Substitutions in a nanobody directed at the toxin of a toxin-antitoxin system

The target is the toxin component of a toxin-antitoxin system.

Target sequence: MTFDWNNEKNIMLKRDRNISFERIIIAIEQDSLLDILEHPNKEKYPNQILLLIEIDRYVYVVPCVLENDVCFLKTIFPSRKYTAKYLDFKGEENEY

Starting nanobody (the binder), numbered sequentially along the chain: EVQLVESGGGVVQPGGSLRLSCAASGFAVSRKAMYWYRQAAGIERELIASISIGGRTRYVDSVKGRFTISRDNSENTMYLQMNSLRAEDTGLYYCAAPGGGYYSPSDSDYWGQGTLVTVSS

All structures and binding outcomes described here are computational predictions, with no experimental support.

Trial 1 changes the binder's I to F at position 53 in CDR2, and S to W at position 104 and P to M at position 105 in CDR3. I53 rests on target L33, L34 and D35, S104 grazes target Y82, and P105 lies against target K81, Y82 and K85. Against the starting design, predicted binding is far worse. No reliable pose emerges, possibly because the larger side chains do not fit. The starting design remains the current lead.

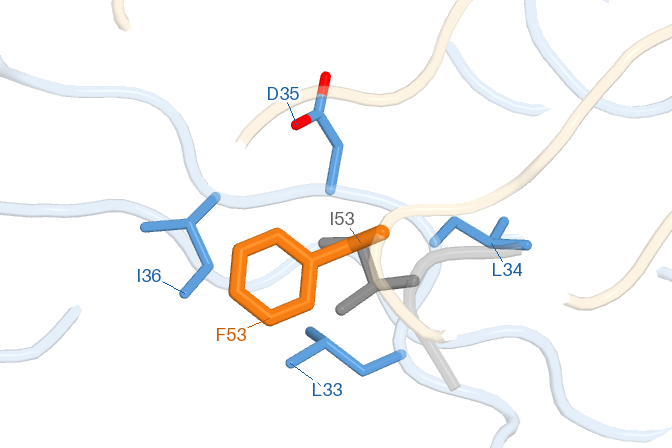
I to F at position 53, with the old side chain in gray, the new one in orange and target L33, L34, D35 and I36 in blue. Each close-up shows one of several predicted models, with close polar atoms joined by dashes; the discussion ignores those that don't recur across predictions.

Trial 2 changes D to Y at position 109 in CDR3, where the aspartate forms a salt bridge with target K85. In the model, this looks like an improvement, and the variant becomes the current lead. Y109 lies against K85 and hydrogen bonds to its backbone, while binder Y35 and L47 gain contact with target Y86 and D88, respectively. Covering the lysine with a ring may be worth more than an exposed charge pair.

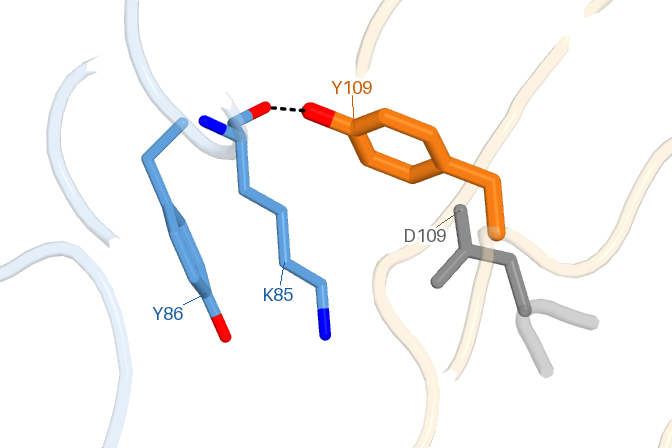
D to Y at position 109, beside target K85 and Y86.

Trial 3 changes I to L at position 53, G to S at position 54 and P to I at position 105. I53 contacts target L33 through D35, with a backbone hydrogen bond to L33. G54 skims target D31 and L33, and P105 meets target K81 and Y82. The predicted effect on target engagement is a large reduction. The variant cannot be placed reliably, perhaps because losing glycine and proline reshapes the loops.

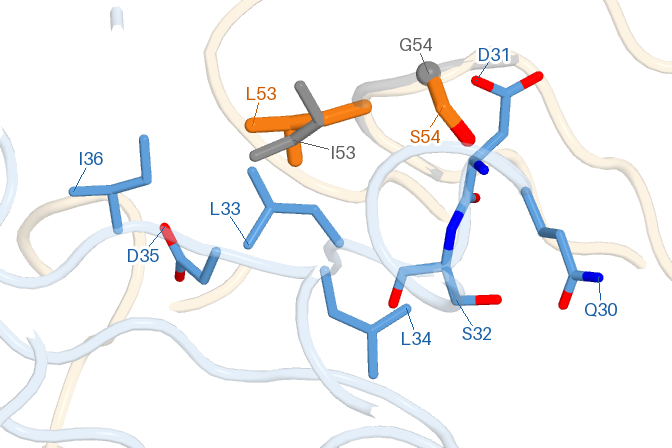
I to L at position 53 and G to S at position 54, overlaid on the earlier pose, with target Q30 through I36.

Trial 4 changes A to L at position 33 in CDR1. The alanine touches target L34, and their backbones share a hydrogen bond. The variant is predicted to bind much less strongly than the current lead. Binder L33 touches target Y86 instead, and binder Y35 loses its hold on that tyrosine. In this background, leucine appears to displace useful contacts.

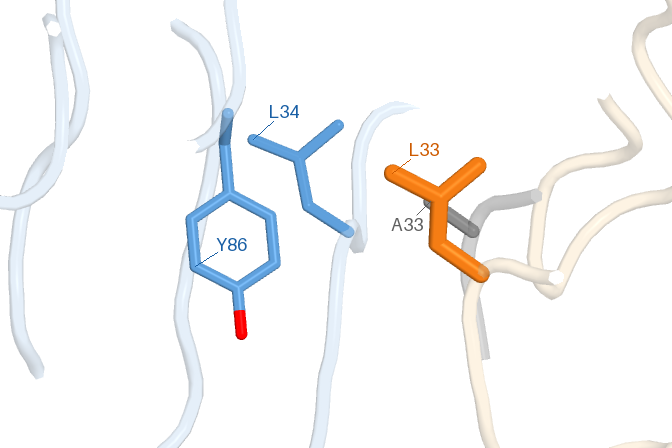
A to L at position 33, with target L34 and Y86.

Trial 5 changes G to E at position 99, Y to F at position 102 and Y to D at position 109, all in CDR3. G99 brushes target K85, and Y109 holds the same lysine. Y102 sits against target L37 through P40, I49 and L50. What these substitutions do to predicted binding is reduce it. F102 keeps the ring's contacts and adds target Q48, E99 makes a backbone hydrogen bond to K85, and D109 restores the salt bridge. Reversing trial 2 plausibly explains the loss, although it is not isolated here.

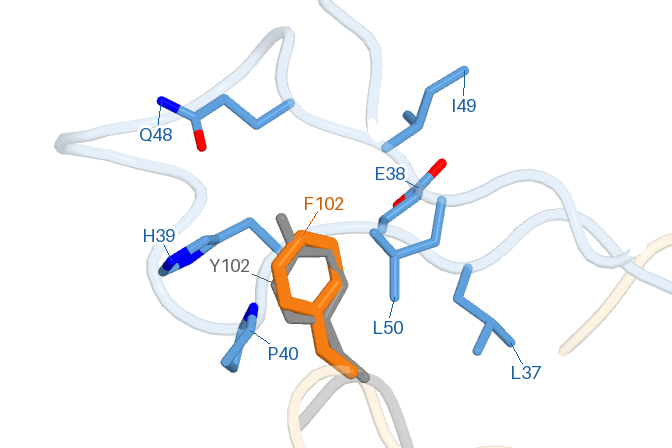
Y to F at position 102, among target L37 through P40 and Q48 through L50.

Trial 6 changes G to D at position 54, P to L at position 98 and D to I at position 107. G54 lightly touches target D31 and L33. In CDR3, P98 rests on target Y86, and D107 has no persistent contact. The computed verdict is far worse. With no dependable pose, the cause is uncertain, though an aspartate near target D31 could be repelled.

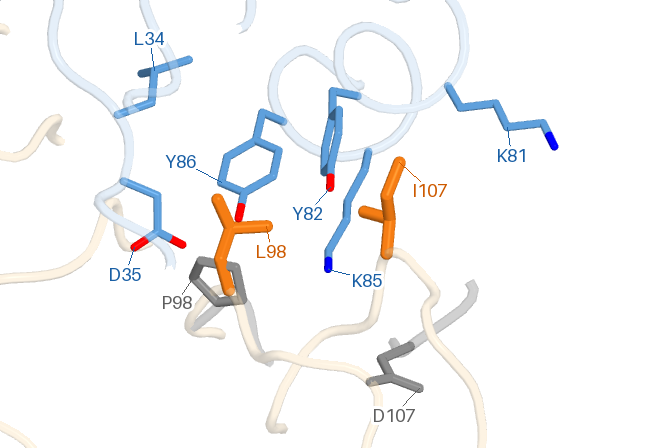
D to I at position 107 and P to L at position 98, overlaid on the earlier pose, with target L34, D35, K81, Y82, K85 and Y86.

Trial 7 changes A to W at position 33, R to K at position 56 and R to Q at position 58. A33 pairs with target L34. In CDR2, R56 contacts target D31 and S32, while R58 touches target F89 and forms salt bridges with target E54 and E95. Against the current lead, modelled binding is far worse. No clear pose is found, and either tryptophan's bulk or the lost arginine contacts could be responsible.

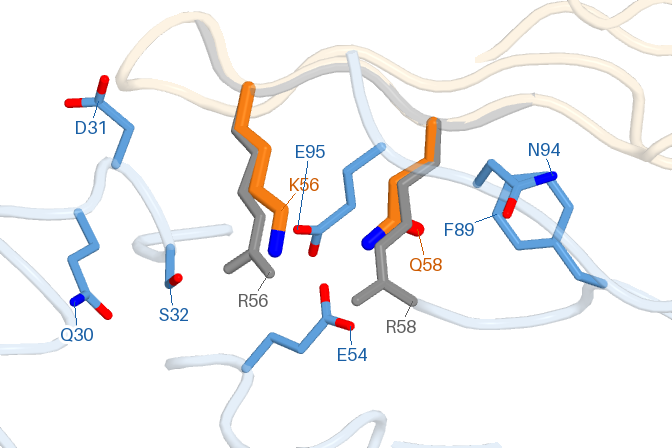
R to Q at position 58 and R to K at position 56, overlaid on the earlier pose, near target D31, S32, E54, F89 and E95.

Trial 8 changes K to R at position 32 in CDR1, where the lysine forms a salt bridge with target D35. The prediction looks like a large step backward. The pose becomes uncertain even though the charge is kept, so no contacts explain the result.

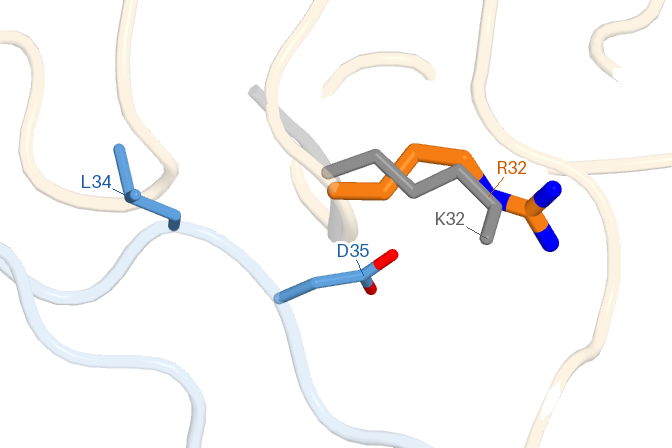
K to R at position 32, beside target L34 and D35.

Trial 9 changes G to Y at position 54, which only just reaches target D31 and L33. The expected effect on target engagement is a sharp decline. No convincing complex results. This part of CDR2 may need glycine's backbone freedom or small size, consistent with trials 3 and 6.

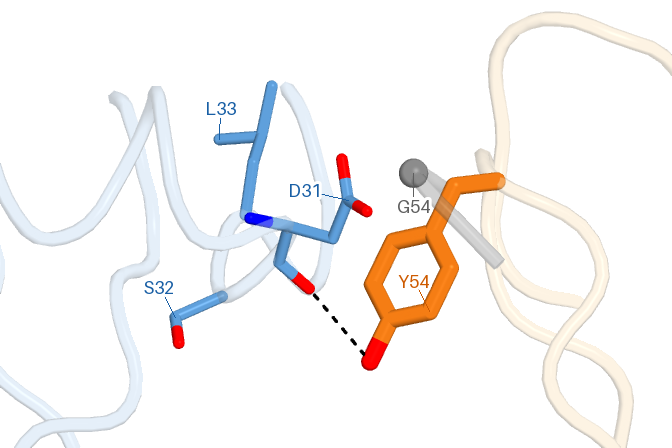
G to Y at position 54, near target D31, S32 and L33.

Trial 10 changes Y to V at position 102, whose ring lies against target L37 through P40, I49 and L50. The variant is predicted to bind far less strongly than the current lead. V102 reaches only P40, and binder G101 loses its hydrogen bond to target Y82. Valine is probably too short to fill this site.

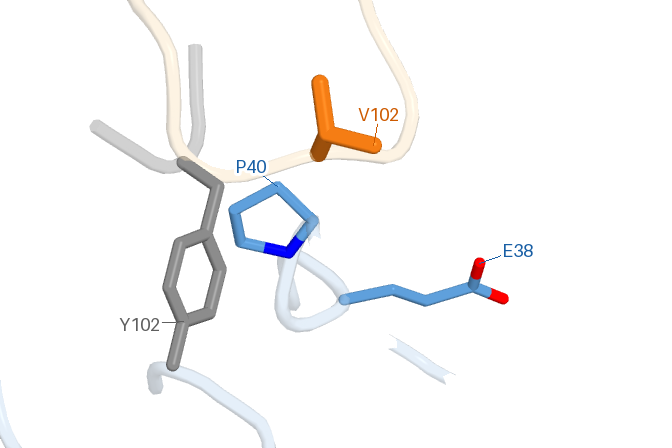
Y to V at position 102, with the old binder overlaid on the new pose, near target E38 and P40.

Trial 11 changes K to R at position 32, I to A at position 53 and Y to F at position 102. K32 pairs with target D35, I53 covers target L33 through D35, and Y102 occupies the site around target L37 and L50. What the combination does to predicted binding is improve it, and it becomes the current lead. R32 keeps the salt bridge, A53 bonds backbone to backbone with target L33 and L34, and F102 adds target Q48 and a backbone hydrogen bond to target Y82. Binder A33 shifts from target L34 to D35, and binder R31 gains backbone pairing with target I36. The smaller alanine may let the loops settle along this strand and accommodate the arginine disfavored in trial 8, but no single substitution can be credited.

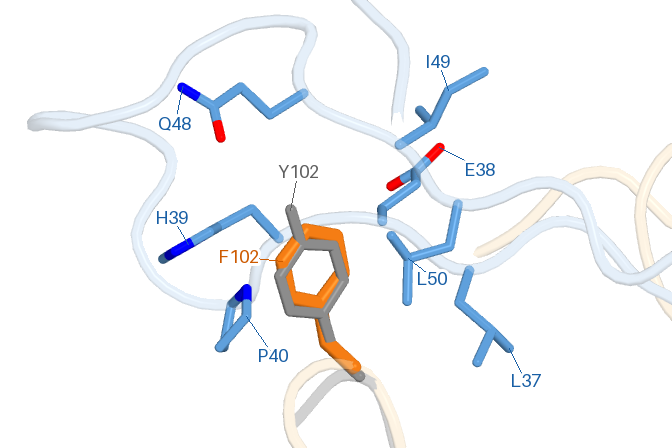
Y to F at position 102, with target L37 through P40 and Q48 through L50.

Trial 12 changes R to A at position 56, Y to F at position 103 and S to E at position 106. R56 hydrogen bonds to target S32 and forms a salt bridge with target E54. In CDR3, Y103 rests on target H39 and P40, hydrogen bonding to the histidine, and S106 makes a backbone hydrogen bond to target K85. The computed call is far worse. No reliable pose remains, possibly because polar contacts are removed from both loops at once.

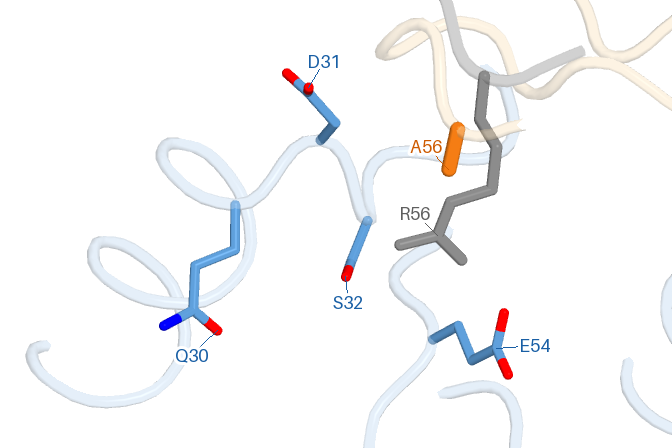
R to A at position 56, near target Q30, D31, S32 and E54.

Trial 13 changes P to H at position 98, F to V at position 102 and S to W at position 106. P98 touches target Y86, F102 spans target L37 through P40 and Q48 through L50, and S106 bonds to target K85. Against the current lead, predicted binding is worse. H98 touches K85 and Y86, but V102 contacts only target Y82, W106 has no lasting partner, and binder Y103 loses target H39. Losing the ring at position 102 probably contributes, as in trial 10.

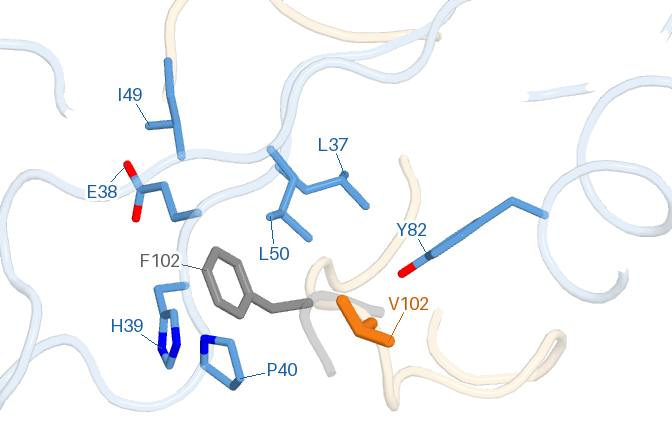
F to V at position 102, with target L37 through P40, I49, L50 and Y82.

Trial 14 changes A to L at position 33, where alanine now touches target D35 and makes a backbone hydrogen bond to it. In the model, this looks like an even trade, and the current lead is kept. Binder L33 retains D35 and adds target Y86, while binder R56 loses target S32 and E54. Gains and losses may cancel, and the shifted CDR1 contacts may explain why leucine is tolerated better than in trial 4.

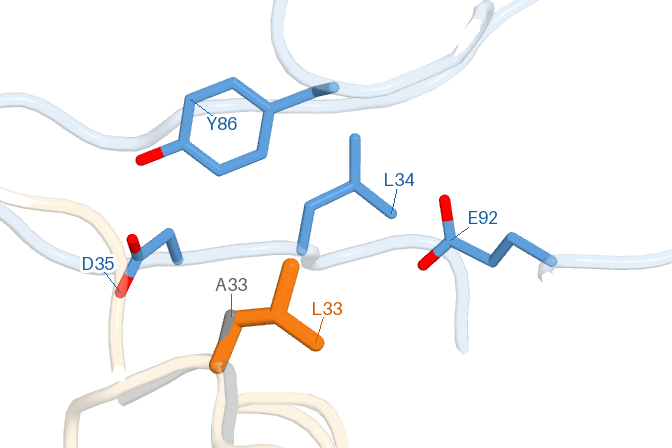
A to L at position 33, near target L34, D35, Y86 and E92.

Trial 15 changes R to N at position 31, G to I at position 101 and F to Y at position 102. R31 in CDR1 pairs with the backbone of target I36 and forms a salt bridge with target E38. G101 and F102 both bond to target Y82, with the ring seated by target L37 and L50. The predicted effect on engagement is a large loss. N31 scarcely reaches the target, I101 pairs with the E38 backbone, and Y102 keeps only target P40. The branched residue at position 101 may redirect CDR3, though its effect is not isolated.

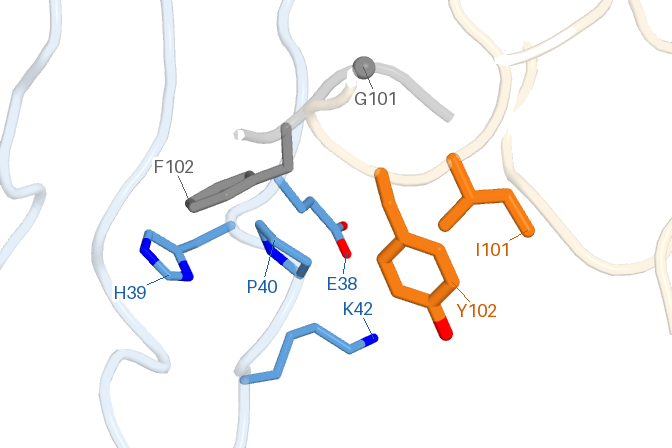
F to Y at position 102 and G to I at position 101, with the old binder overlaid on the new pose, near target E38, H39, P40 and K42.

Trial 16 changes F to V at position 102, where the ring contacts target L37 through P40 and Q48 through L50. The variant is expected to bind less strongly than the current lead. Of those residues, V102 retains H39, P40 and L50, and binder Y103 loses its hydrogen bond to H39. This single substitution supports the inference that the site prefers a broad aromatic side chain.

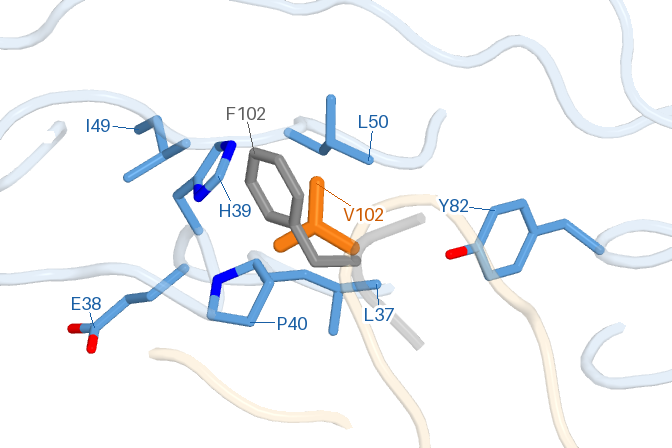
F to V at position 102, beside target L37 through P40, I49, L50 and Y82.

Trial 17 changes G to E at position 99, where glycine now makes a backbone hydrogen bond to target K85. What this does to modelled binding is improve it, and the variant becomes the current lead. E99 has no persistent target contact, but binder P105 gains contact with K85 and binder Y109 hydrogen bonds to it. Binder R31 and P98 lose target E38 and Y86, respectively. The contacts give no clear explanation, and the benefit may arise indirectly through loop shape.

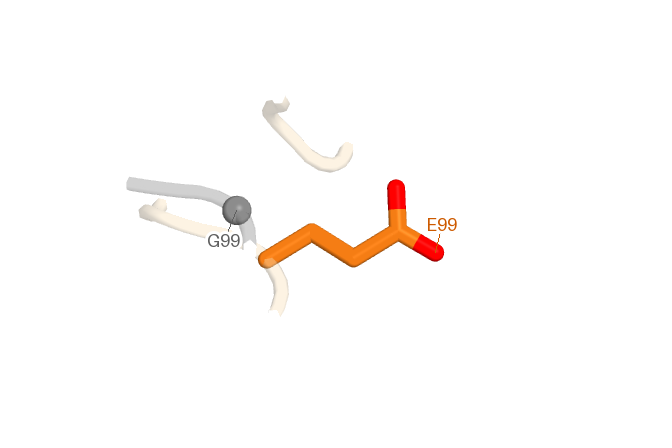
G to E at position 99, with no target residue close enough to be drawn.

Trial 18 changes A to L at position 53, F to Y at position 102 and S to Q at position 106. A53 pairs with the backbone of target L33 and L34, F102 fills the site around target L37 and L50, and S106 bonds to target K85. The computed verdict is far worse. Y102 keeps most ring contacts, while Q106 loses K85. L53 extends to target D35 and I36, and binder R31 and R32 lose their I36 pairing and D35 salt bridge. Leucine may therefore crowd CDR1 off the strand, although the other substitutions could contribute.

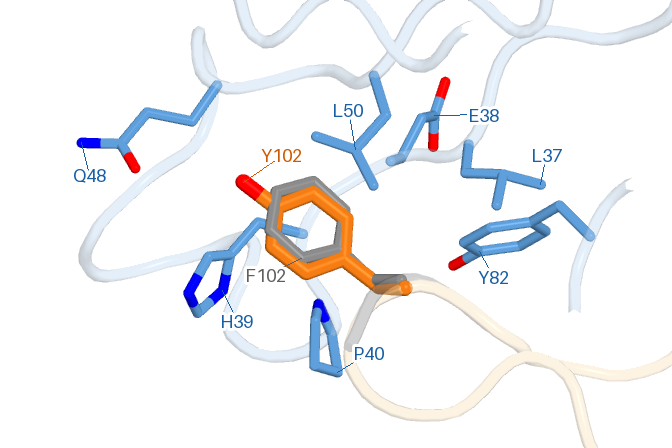
F to Y at position 102, with target L37 through P40, Q48, L50 and Y82.

Trial 19 changes R to N at position 58, where arginine rests on target F89. Against the current lead, predicted binding is far worse. N58 only grazes target K90, and binder Y109 loses its hydrogen bond to target K85. Asparagine probably lacks the reach to cover F89, and losing a positive charge near acidic target residues may also matter.

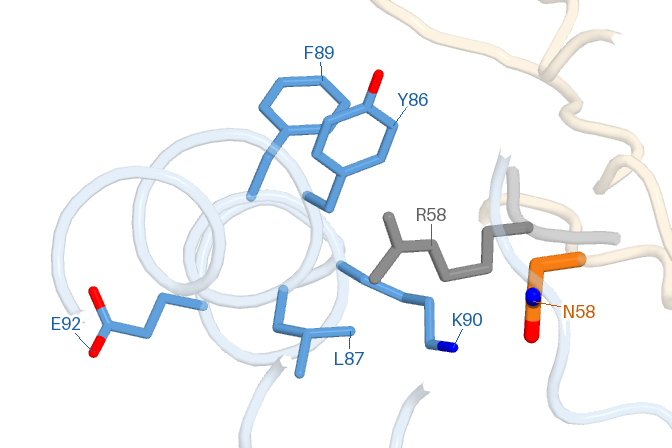
R to N at position 58, near target Y86, L87, F89, K90 and E92.

The best design overall comes from trial 17 and is predicted to bind far better than the starting nanobody, with a confidently modelled interface. It carries K to R at position 32, I to A at position 53, G to E at position 99, Y to F at position 102 and D to Y at position 109.

Final sequence: EVQLVESGGGVVQPGGSLRLSCAASGFAVSRRAMYWYRQAAGIERELIASISAGGRTRYVDSVKGRFTISRDNSENTMYLQMNSLRAEDTGLYYCAAPEGGFYSPSDSYYWGQGTLVTVSS

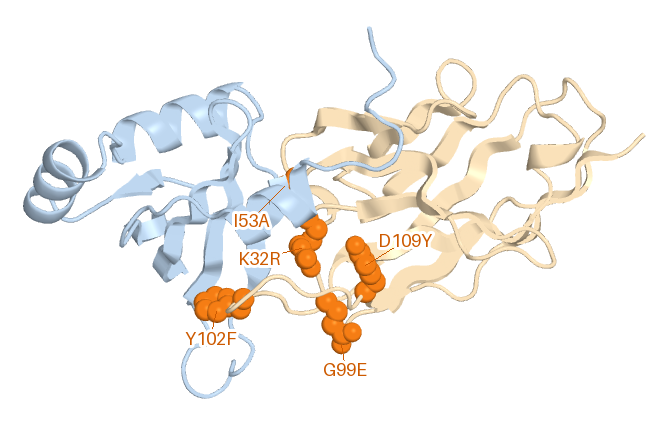
The whole final complex, with the target in pale blue, the binder in pale orange and side chains that differ from the start as orange spheres.

The predictions favor a binder that lays the backbones of CDR1 and CDR2 along target L33 through I36, with small residues at positions 53 and 54 and a positive charge at position 32 facing target D35. Arginine there is favored only in the company of A53 and F102. In CDR3, they favor an aromatic ring at position 102 against target L37 through P40 and Q48 through L50, tyrosine at position 109 beside target K85, and glutamate at position 99, which seems to act indirectly. The long arginine at position 58 is preferred against target F89. Binder R56, G101, Y103, P105 and S106 also carry contacts, although none is varied alone. The predictions argue against replacing G54, shortening the side chains at positions 58 or 102 and, less certainly, adding bulk at position 53, while enlarging A33 is at best neutral.